The target is a glyoxalase-like domain-containing protein from Pseudomonadota. The site is a stretch of beta strands plus neighboring loops and a bit of helix, and the binder is a 122-residue nanobody.

Target sequence: MSHLPTPGAVIYAKDLSKLSCFYEQVLLPAATHANDDYTILELPHFHLVIHAIPAQIARTFEISVPPQLRSDTAIKLMLPVASISKARGVAASLGGKVDAENYEWEFQHCRICDGYDPEGNVIQLREHLSR

Starting nanobody: QVQLAESGGGLVQAGGSLRLSCAASGRTGSPGEMGWFRQAPGKERDFVAGIFLPLGITYYADSVKGRFTITRDNYKNTLYLQMDSLKPEDTAVYYCKGIIYDYGGNDKDEVWGQGTLVTVSS

A model of the two together, with the target as the first chain:
């Protein structure tokens, strides 16, 4: 029988290369496809697209370090990782953040922690717990 | 397939105004970007103005900023270019362009209109 298309999301990036590198190193996707306009990260049962905004728009503003959070956005991605602890170090080195261990919680056999990418997009990381 | 058709070109005196239209027809998908380009005789096709549809943000070449305004009628899927304070240097064939992104297939599809001539006399 037919199967459903893989779900996905698109993140629009001021700096395609930097934002793509962040998600590649944090999420460790099974495969990537990239060109000058976008990067597709193939995750388990999910495709994440990082899409460059036009350069004419990108050069009209700057993103601070650390970035101002886009915490009033109605959508937050929940993304799988093998280890939140390892992702925390990687995220910090690439201009993002995973919140400190004391802000982790457990739900549905996952360890969960919020964070943000280098452009201030708020994300949630989920690590499956072995029992 | 999306097809683009420009209209509104013509002859105008320097300092005058024109409004170009670009109607999309056929498959009326939501292109990721739309814009206007122009080609003067003997020159390369140059960017004029664009709109990045996912964010609704417009942007302009420095040579036309403050004089040209790009807009879109979301209901009719029609792109407009209002050209004010026209100069002889604005004389060109104006082309409408659409870009449709196909994540996981072709990288992208670019669609061009046939062009409409704008002549600005001194």
């Amino acid at each position: 029988m037919s199967h459903l298309p893989t779900p996905g999301a698109v993140i629009y990036a001021k700096d395609l290369s930097k934002l793509s590198c962040f998600y590649e190193q944090v999420l460790l996707p099974a495969a990537t496809h990239a060109n000058d306009d976008y990067t597709i990260l193939e995750l388990p049962h999910f495709h994440l697209v990082i899409h460059a905004i036009p350069a004419q728009i990108a050069r009209t503003f700057e993103i601070s370090v650390p970035p101002q959070l886009r915490s009033d956005t109605a959508i937050k991605l929940m993304l799988p990782v093998a280890s939140i602890s390892k992702a925390r170090g990687v995220a910090a080195s690439l201009g993002g953040k995973v919140d400190a261990e004391n802000y982790e919680w457990e739900f549905q056999h996952c360890r969960i922690c919020d964070g943000y990418d280098p452009e201030g997009n708020v994300i949630q990381l989920r690590e499956h717990l072995s029992r | 397939q999306v097809q683009l058709a420009e209209s509104g070109g013509g002859l105008v005196q320097a300092g005058g105004s024109l409004r170009l239209s670009c109607a999309a027809s056929g498959r009326t998908g939501s292109p990721g970007e739309m814009g206007w380009f122009r080609q003067a005789p003997g020159k390369e096709r140059d960017f004029v103005a664009g709109i990045f549809l996912p964010l609704g943000i417009t942007y302009y070449a420095d040579s036309v900023k403050g004089r040209f305004t790009i807009t879109r009628d979301n209901y009719k899927n029609t792109l407009y270019l209002q050209m004010d304070s026209l100069k002889p240097e604005d004389t060109a064939v104006y082309y409408c362009k659409g870009i449709i992104y196909d994540y996981g297939g072709n990288d992208k599809d670019e669609v061009w209109g046939q062009g409409t001539l704008v002549t600005v006399s001194s």

Numbering runs sequentially along each chain and follows no antibody scheme. Every structure and binding effect here comes from computation, with none measured at the bench.

At the start, the nanobody's CDR2 lies against target Y12, H51 and the stretch from I53 to I57, while CDR3 covers target V10, N35, D37, Y38, V49 and H51. All changes are in the nanobody, and each design is built on the current lead and compared with it.

The first design combines N106Y and D107S in CDR3. N106 only grazes target Y38, while D107 hydrogen-bonds to target N35 and Y38. The pair seems to enhance predicted affinity, so it becomes the current lead. Y106 packs against target H33 and I40 and hydrogen-bonds to H33 and E42, and S107 keeps just a backbone bond to Y38. The tyrosine plausibly reaches surface that asparagine cannot, though the two changes share the credit.

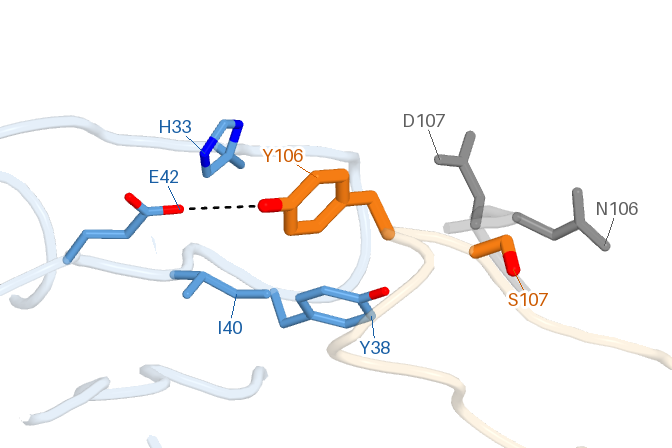
N106Y and D107S by target H33, Y38, I40 and E42, with old side chains gray, new ones orange and target residues blue. These views use one predicted model apiece and draw its polar contacts as dashes; the text goes by what most predictions agree on, which may be fewer bonds.

Next come F52I and D102I. F52, in CDR2, rests against target Y12, H51, P54 and I57, and D102 makes a backbone hydrogen bond to target Y38. The predicted effect on binding is strongly unfavorable. The complex can no longer be modelled reliably, so there are no new contacts to read, and either change could be responsible.

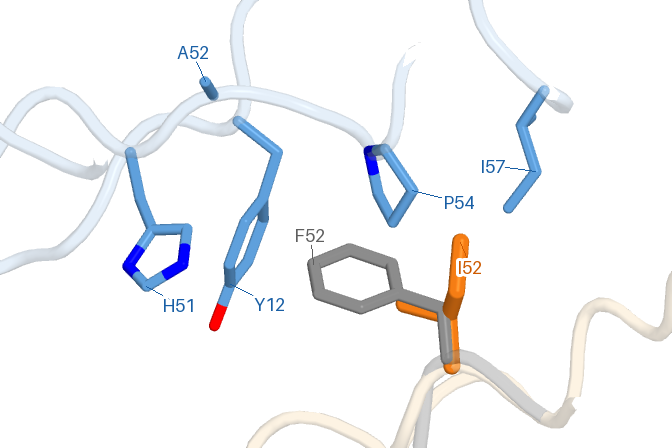
F52I overlaid on the earlier design's pose, with target Y12, H51, P54 and I57.

I57L and T58S are both in CDR2, where the nanobody's I57 touches the target's own I57 and T58 has no lasting contact. Against the target, this variant is predicted to perform better than the current lead, and both changes are kept. L57 meets the same isoleucine and S58 stays off the target. Leucine may fit that hydrophobic spot more comfortably, but the contacts don't show why the pair helps.

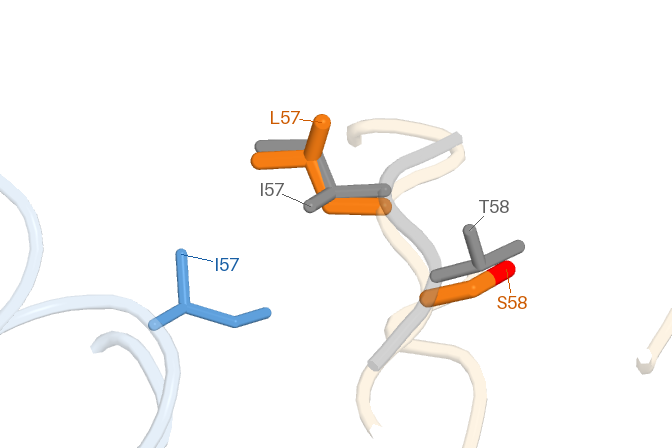
I57L and T58S with target I57.

K108 in CDR3 forms a salt bridge with target D37. Introduce K108R and what you get is no real shift in predicted binding, so the current lead stays. Arginine keeps the bridge and also packs against D37, while nanobody F52 loses touch with target I53 and Y106 loses its bond to target H33. Either positive side chain appears able to serve the aspartate.

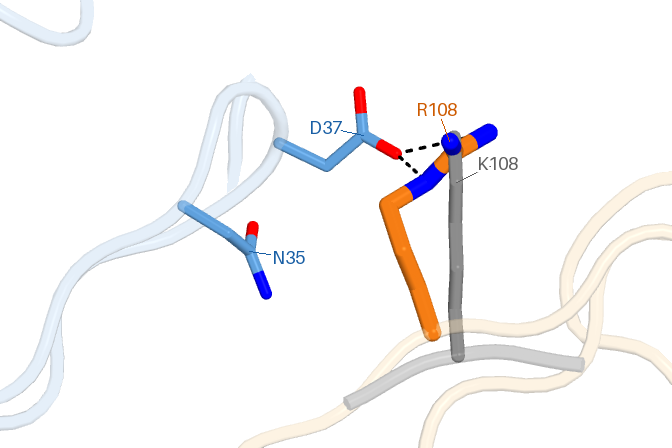
K108R beside target N35 and D37.

Y59D replaces a CDR2 tyrosine that lies across target P54, Q56 and I57. In the prediction, it hurts binding badly. The aspartate just skims target Q56, I57 and T60. Nanobody E33 picks up contact with target P54, but Y106 loses its hydrogen bonds to target H33 and E42. A short, charged side chain is probably a poor substitute for a broad ring on this largely nonpolar patch.

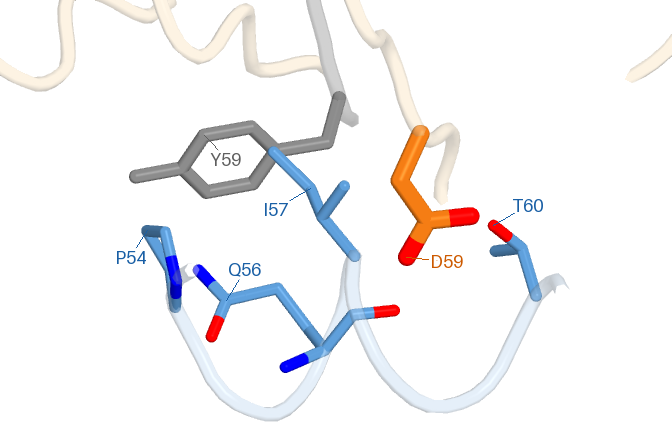
Y59D with target P54, Q56, I57 and T60.

Now take G105E together with K108R. G105 has no steady hold on the target, and K108 pairs with target D37. Here's the deal with this variant: it is predicted to bind better, and it takes over as the current lead.

R108 keeps the salt bridge and packs against target N35 and D37. Nanobody Y101 gains a hydrogen bond to D37 and Y103 reaches target I40, although the contacts of L55 with target I53 and Y106's bond to target H33 drop out. Since K108R alone was neutral, G105E or the combination seems to matter. E105 makes no steady contact itself, so it may work by shaping the loop.

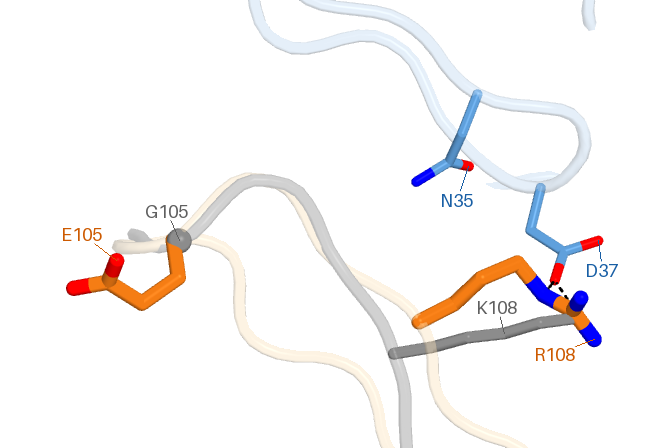
K108R and G105E with target N35 and D37.

The next design carries Y103N and R108A. Y103 sits among target V10, Y38, I40, V49 and H51 and hydrogen-bonds to H51, while R108 holds the bridge to D37. These changes seem to diminish predicted affinity sharply, and no trustworthy pose emerges. Giving up both a well-packed ring and a charge pair is the likely cause, but their shares can't be separated.

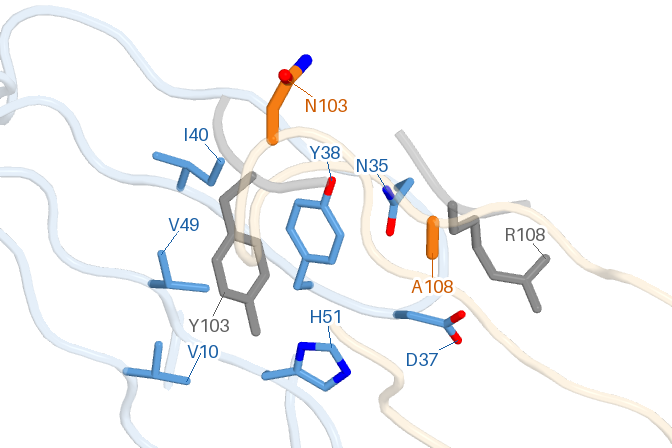
Y103N and R108A overlaid on the earlier design's pose, with target V10, N35, D37, Y38, I40, V49 and H51.

Y59K and Y101E each replace a tyrosine. Y59 covers target P54, Q56 and I57, and Y101 packs against target D37, Y38 and H51 and hydrogen-bonds to D37. The computed effect is very unfavorable, with no dependable placement of the nanobody. Glutamate would put negative charge next to D37, and lysine would lack the flat face of Y59, so either could contribute.

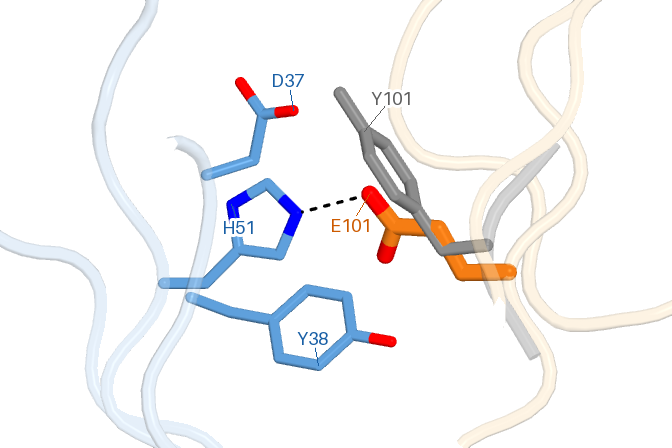
Y101E with target D37, Y38 and H51.

F52I is then tried alone, on a current lead whose F52 contacts target Y12, H51, I53 and P54. The variant is predicted to perform far worse, and its binding pose is too uncertain to interpret. This time the loss belongs to one change. Isoleucine is hydrophobic too, so the site probably needs the reach and flat shape of the ring.

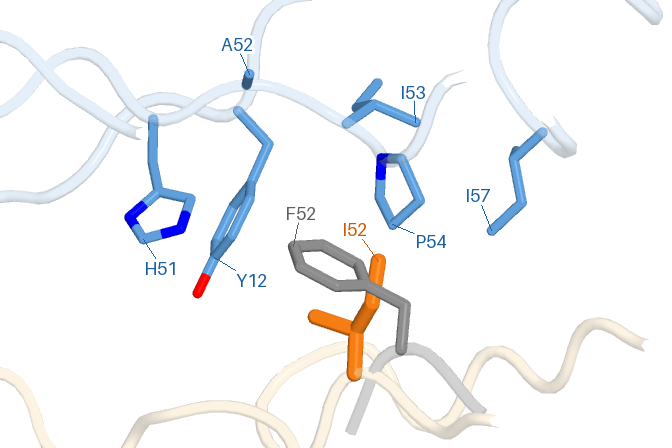
F52I with target Y12, H51, A52, I53, P54 and I57.

Y106 packs against target H33 and I40 and hydrogen-bonds to E42, and R108 contacts target N35 and D37. Introduce Y106F with R108K and you get essentially no shift in predicted binding, so neither is adopted. F106 gives up the E42 bond but touches target H33, A34, N35, Y38 and I40, and K108 retains the salt bridge. Nanobody L55 gains contact with target I53 as F52 loses it, and Y101's bond to D37 goes. Wider ring packing may make up for the missing hydroxyl here.

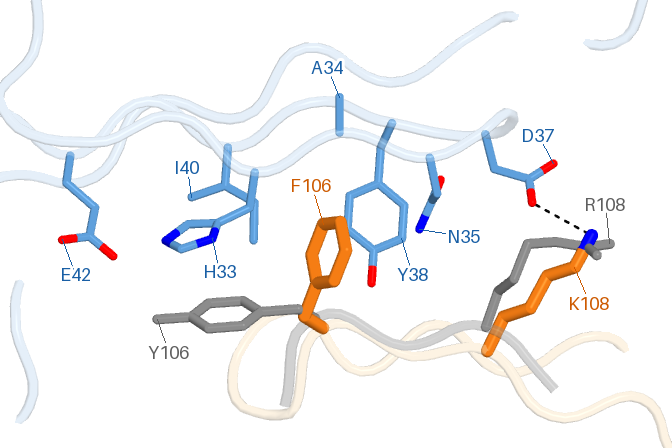
Y106F and R108K with target H33, A34, N35, D37, Y38, I40 and E42.

Y59R and R108Y change the ring over target P54, Q56 and I57 and the charged partner of target D37. Together they hurt modelled binding severely. R59 hydrogen-bonds to Q56 and packs against Q56 and I57 but misses P54, while Y108 hardly reaches D37. Nanobody F47 also loses target Q56 and Y103 loses target I40, though L55 gains target I53. The new bonding apparently can't offset the lost packing and salt bridge.

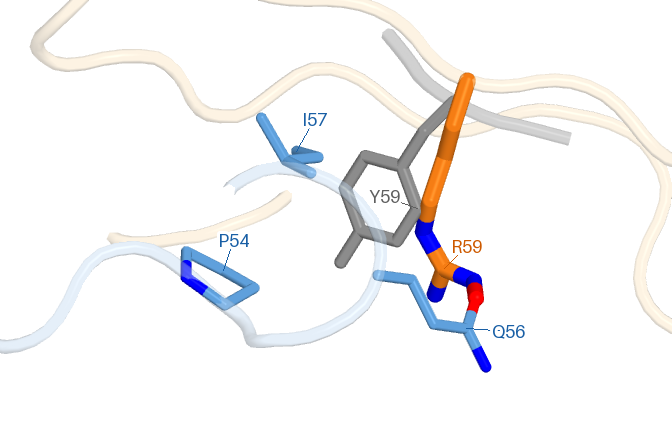
Y59R with target P54, Q56 and I57.

E33V is in CDR1, where the glutamate only brushes target P54. So here's the deal with E33V: it is expected to bind better, and it becomes the current lead. V33 has no steady target contact, so the contacts don't explain the gain. Removing a charge near a nonpolar patch may help, or valine may better support the neighboring loops.

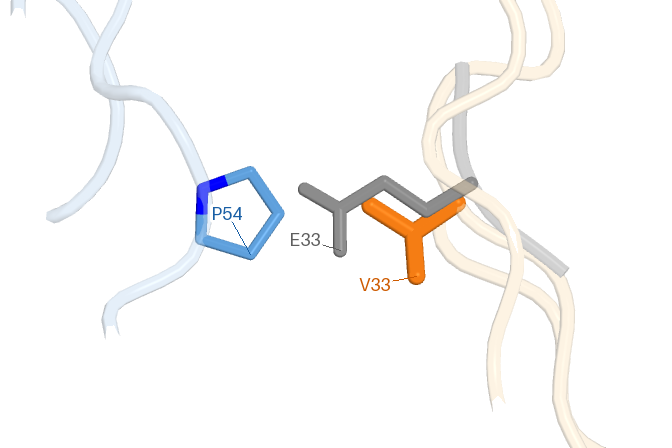
E33V near target P54.

P54Y and Y59N both fall in CDR2. The nanobody's P54 rests on target Y12, and Y59 on target P54, Q56 and I57. The pair seems to diminish predicted affinity greatly. Y54 still meets Y12, while N59 hydrogen-bonds to Q56 and packs against I57 without reaching the target's proline. That fits the other losses at position 59, although replacing the nanobody's proline could also disturb the loop.

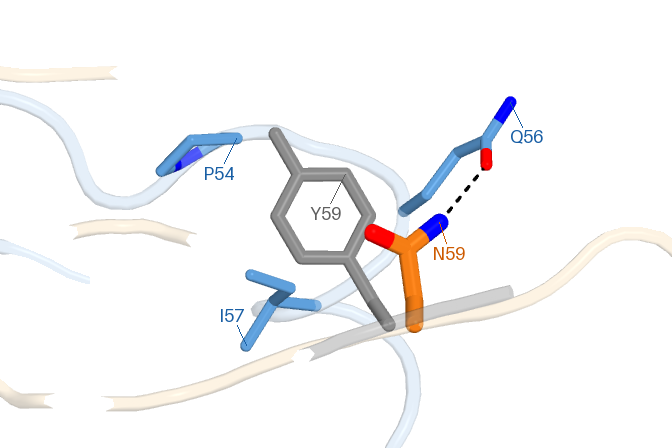
Y59N with target P54, Q56 and I57.

Next is Y106F with S107D. In the current lead, Y106 packs against target H33 and I40 and hydrogen-bonds to H33 and E42, and both positions make backbone bonds to target Y38. The predicted effect is unfavorable. F106 keeps the packing without the hydrogen bonds, D107 keeps its backbone bond, and Y103 loses target I40. Phenylalanine was tolerated in the earlier pairing, so suspicion falls partly on aspartate near an already acidic surface, but that isn't isolated.

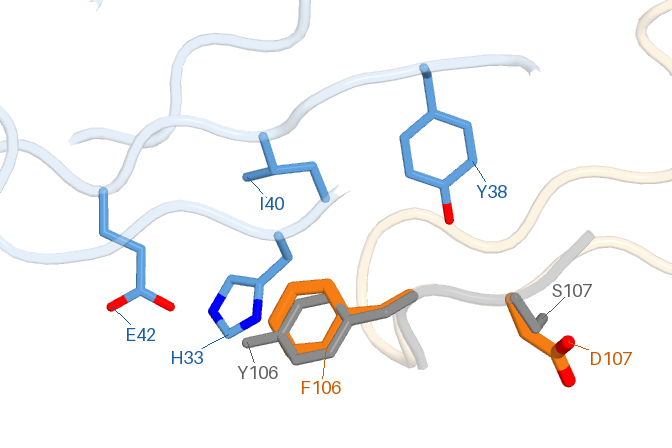
Y106F and S107D with target H33, Y38, I40 and E42.

Y106W and S107Y alter the same two residues, the tyrosine against target H33, I40 and E42 and the serine bonded to target Y38. This variant is predicted to perform far worse than the current lead. W106 packs against H33 and I40 but makes no hydrogen bonds. Y107 keeps the backbone bond to Y38, while nanobody D102 loses its own. The added bulk may push CDR3 out of position.

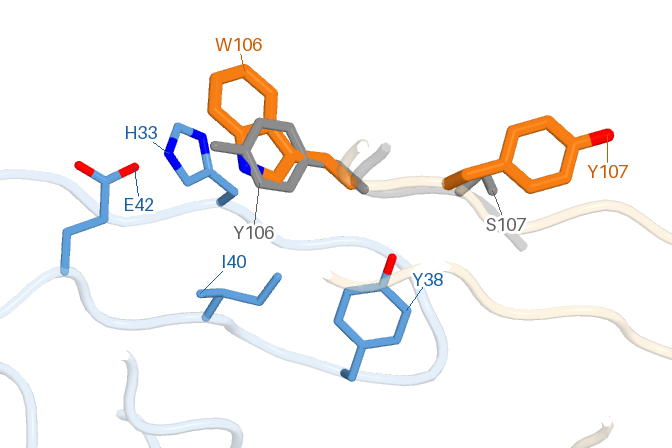
Y106W and S107Y with target H33, Y38, I40 and E42.

The best design overall is the one that added E33V, and it also carries I57L, T58S, G105E, N106Y, D107S and K108R. It is predicted to bind far better than the starting nanobody, with a confidently modelled interface.

Final nanobody: QVQLAESGGGLVQAGGSLRLSCAASGRTGSPGVMGWFRQAPGKERDFVAGIFLPLGLSYYADSVKGRFTITRDNYKNTLYLQMDSLKPEDTAVYYCKGIIYDYGEYSRDEVWGQGTLVTVSS

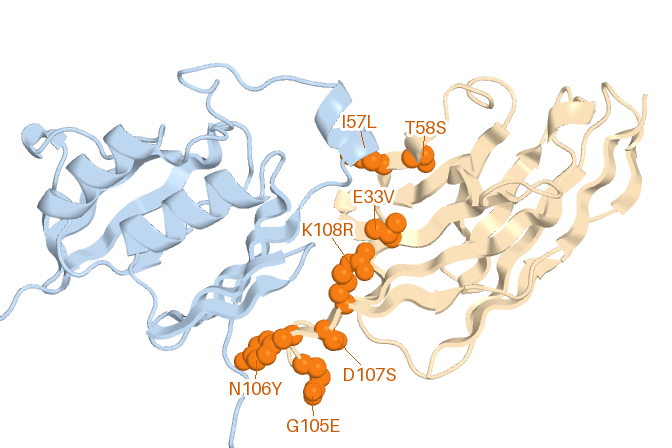
The final complex, with the target pale blue, the nanobody pale orange and side chains that differ from the start as orange spheres.

For this target, the predictions favor a binder built around aromatic side chains. The clearest cases are nanobody F52, against target Y12, H51, I53 and P54, and Y59, across target P54, Q56 and I57, since a single substitution at either is very costly. Beside them, leucine suits position 57, and P54 and L55 cover target Y12.

In CDR3, they favor Y101 by target D37 and Y38, Y103 among target V10, I40, V49 and H51, and Y106 reaching target H33 and E42, with phenylalanine a possible stand-in at 106. Position 108 wants a positive charge for target D37, and 107 does well as a small, neutral serine. These preferences rest mostly on paired changes. Valine at 33 and glutamate at 105 are also favored, despite making no steady contact.

The predictions argue against trading the rings for smaller or charged side chains and, more tentatively, against dropping the charge at 108, putting acid at 101 or 107, or enlarging 106 and 107 together.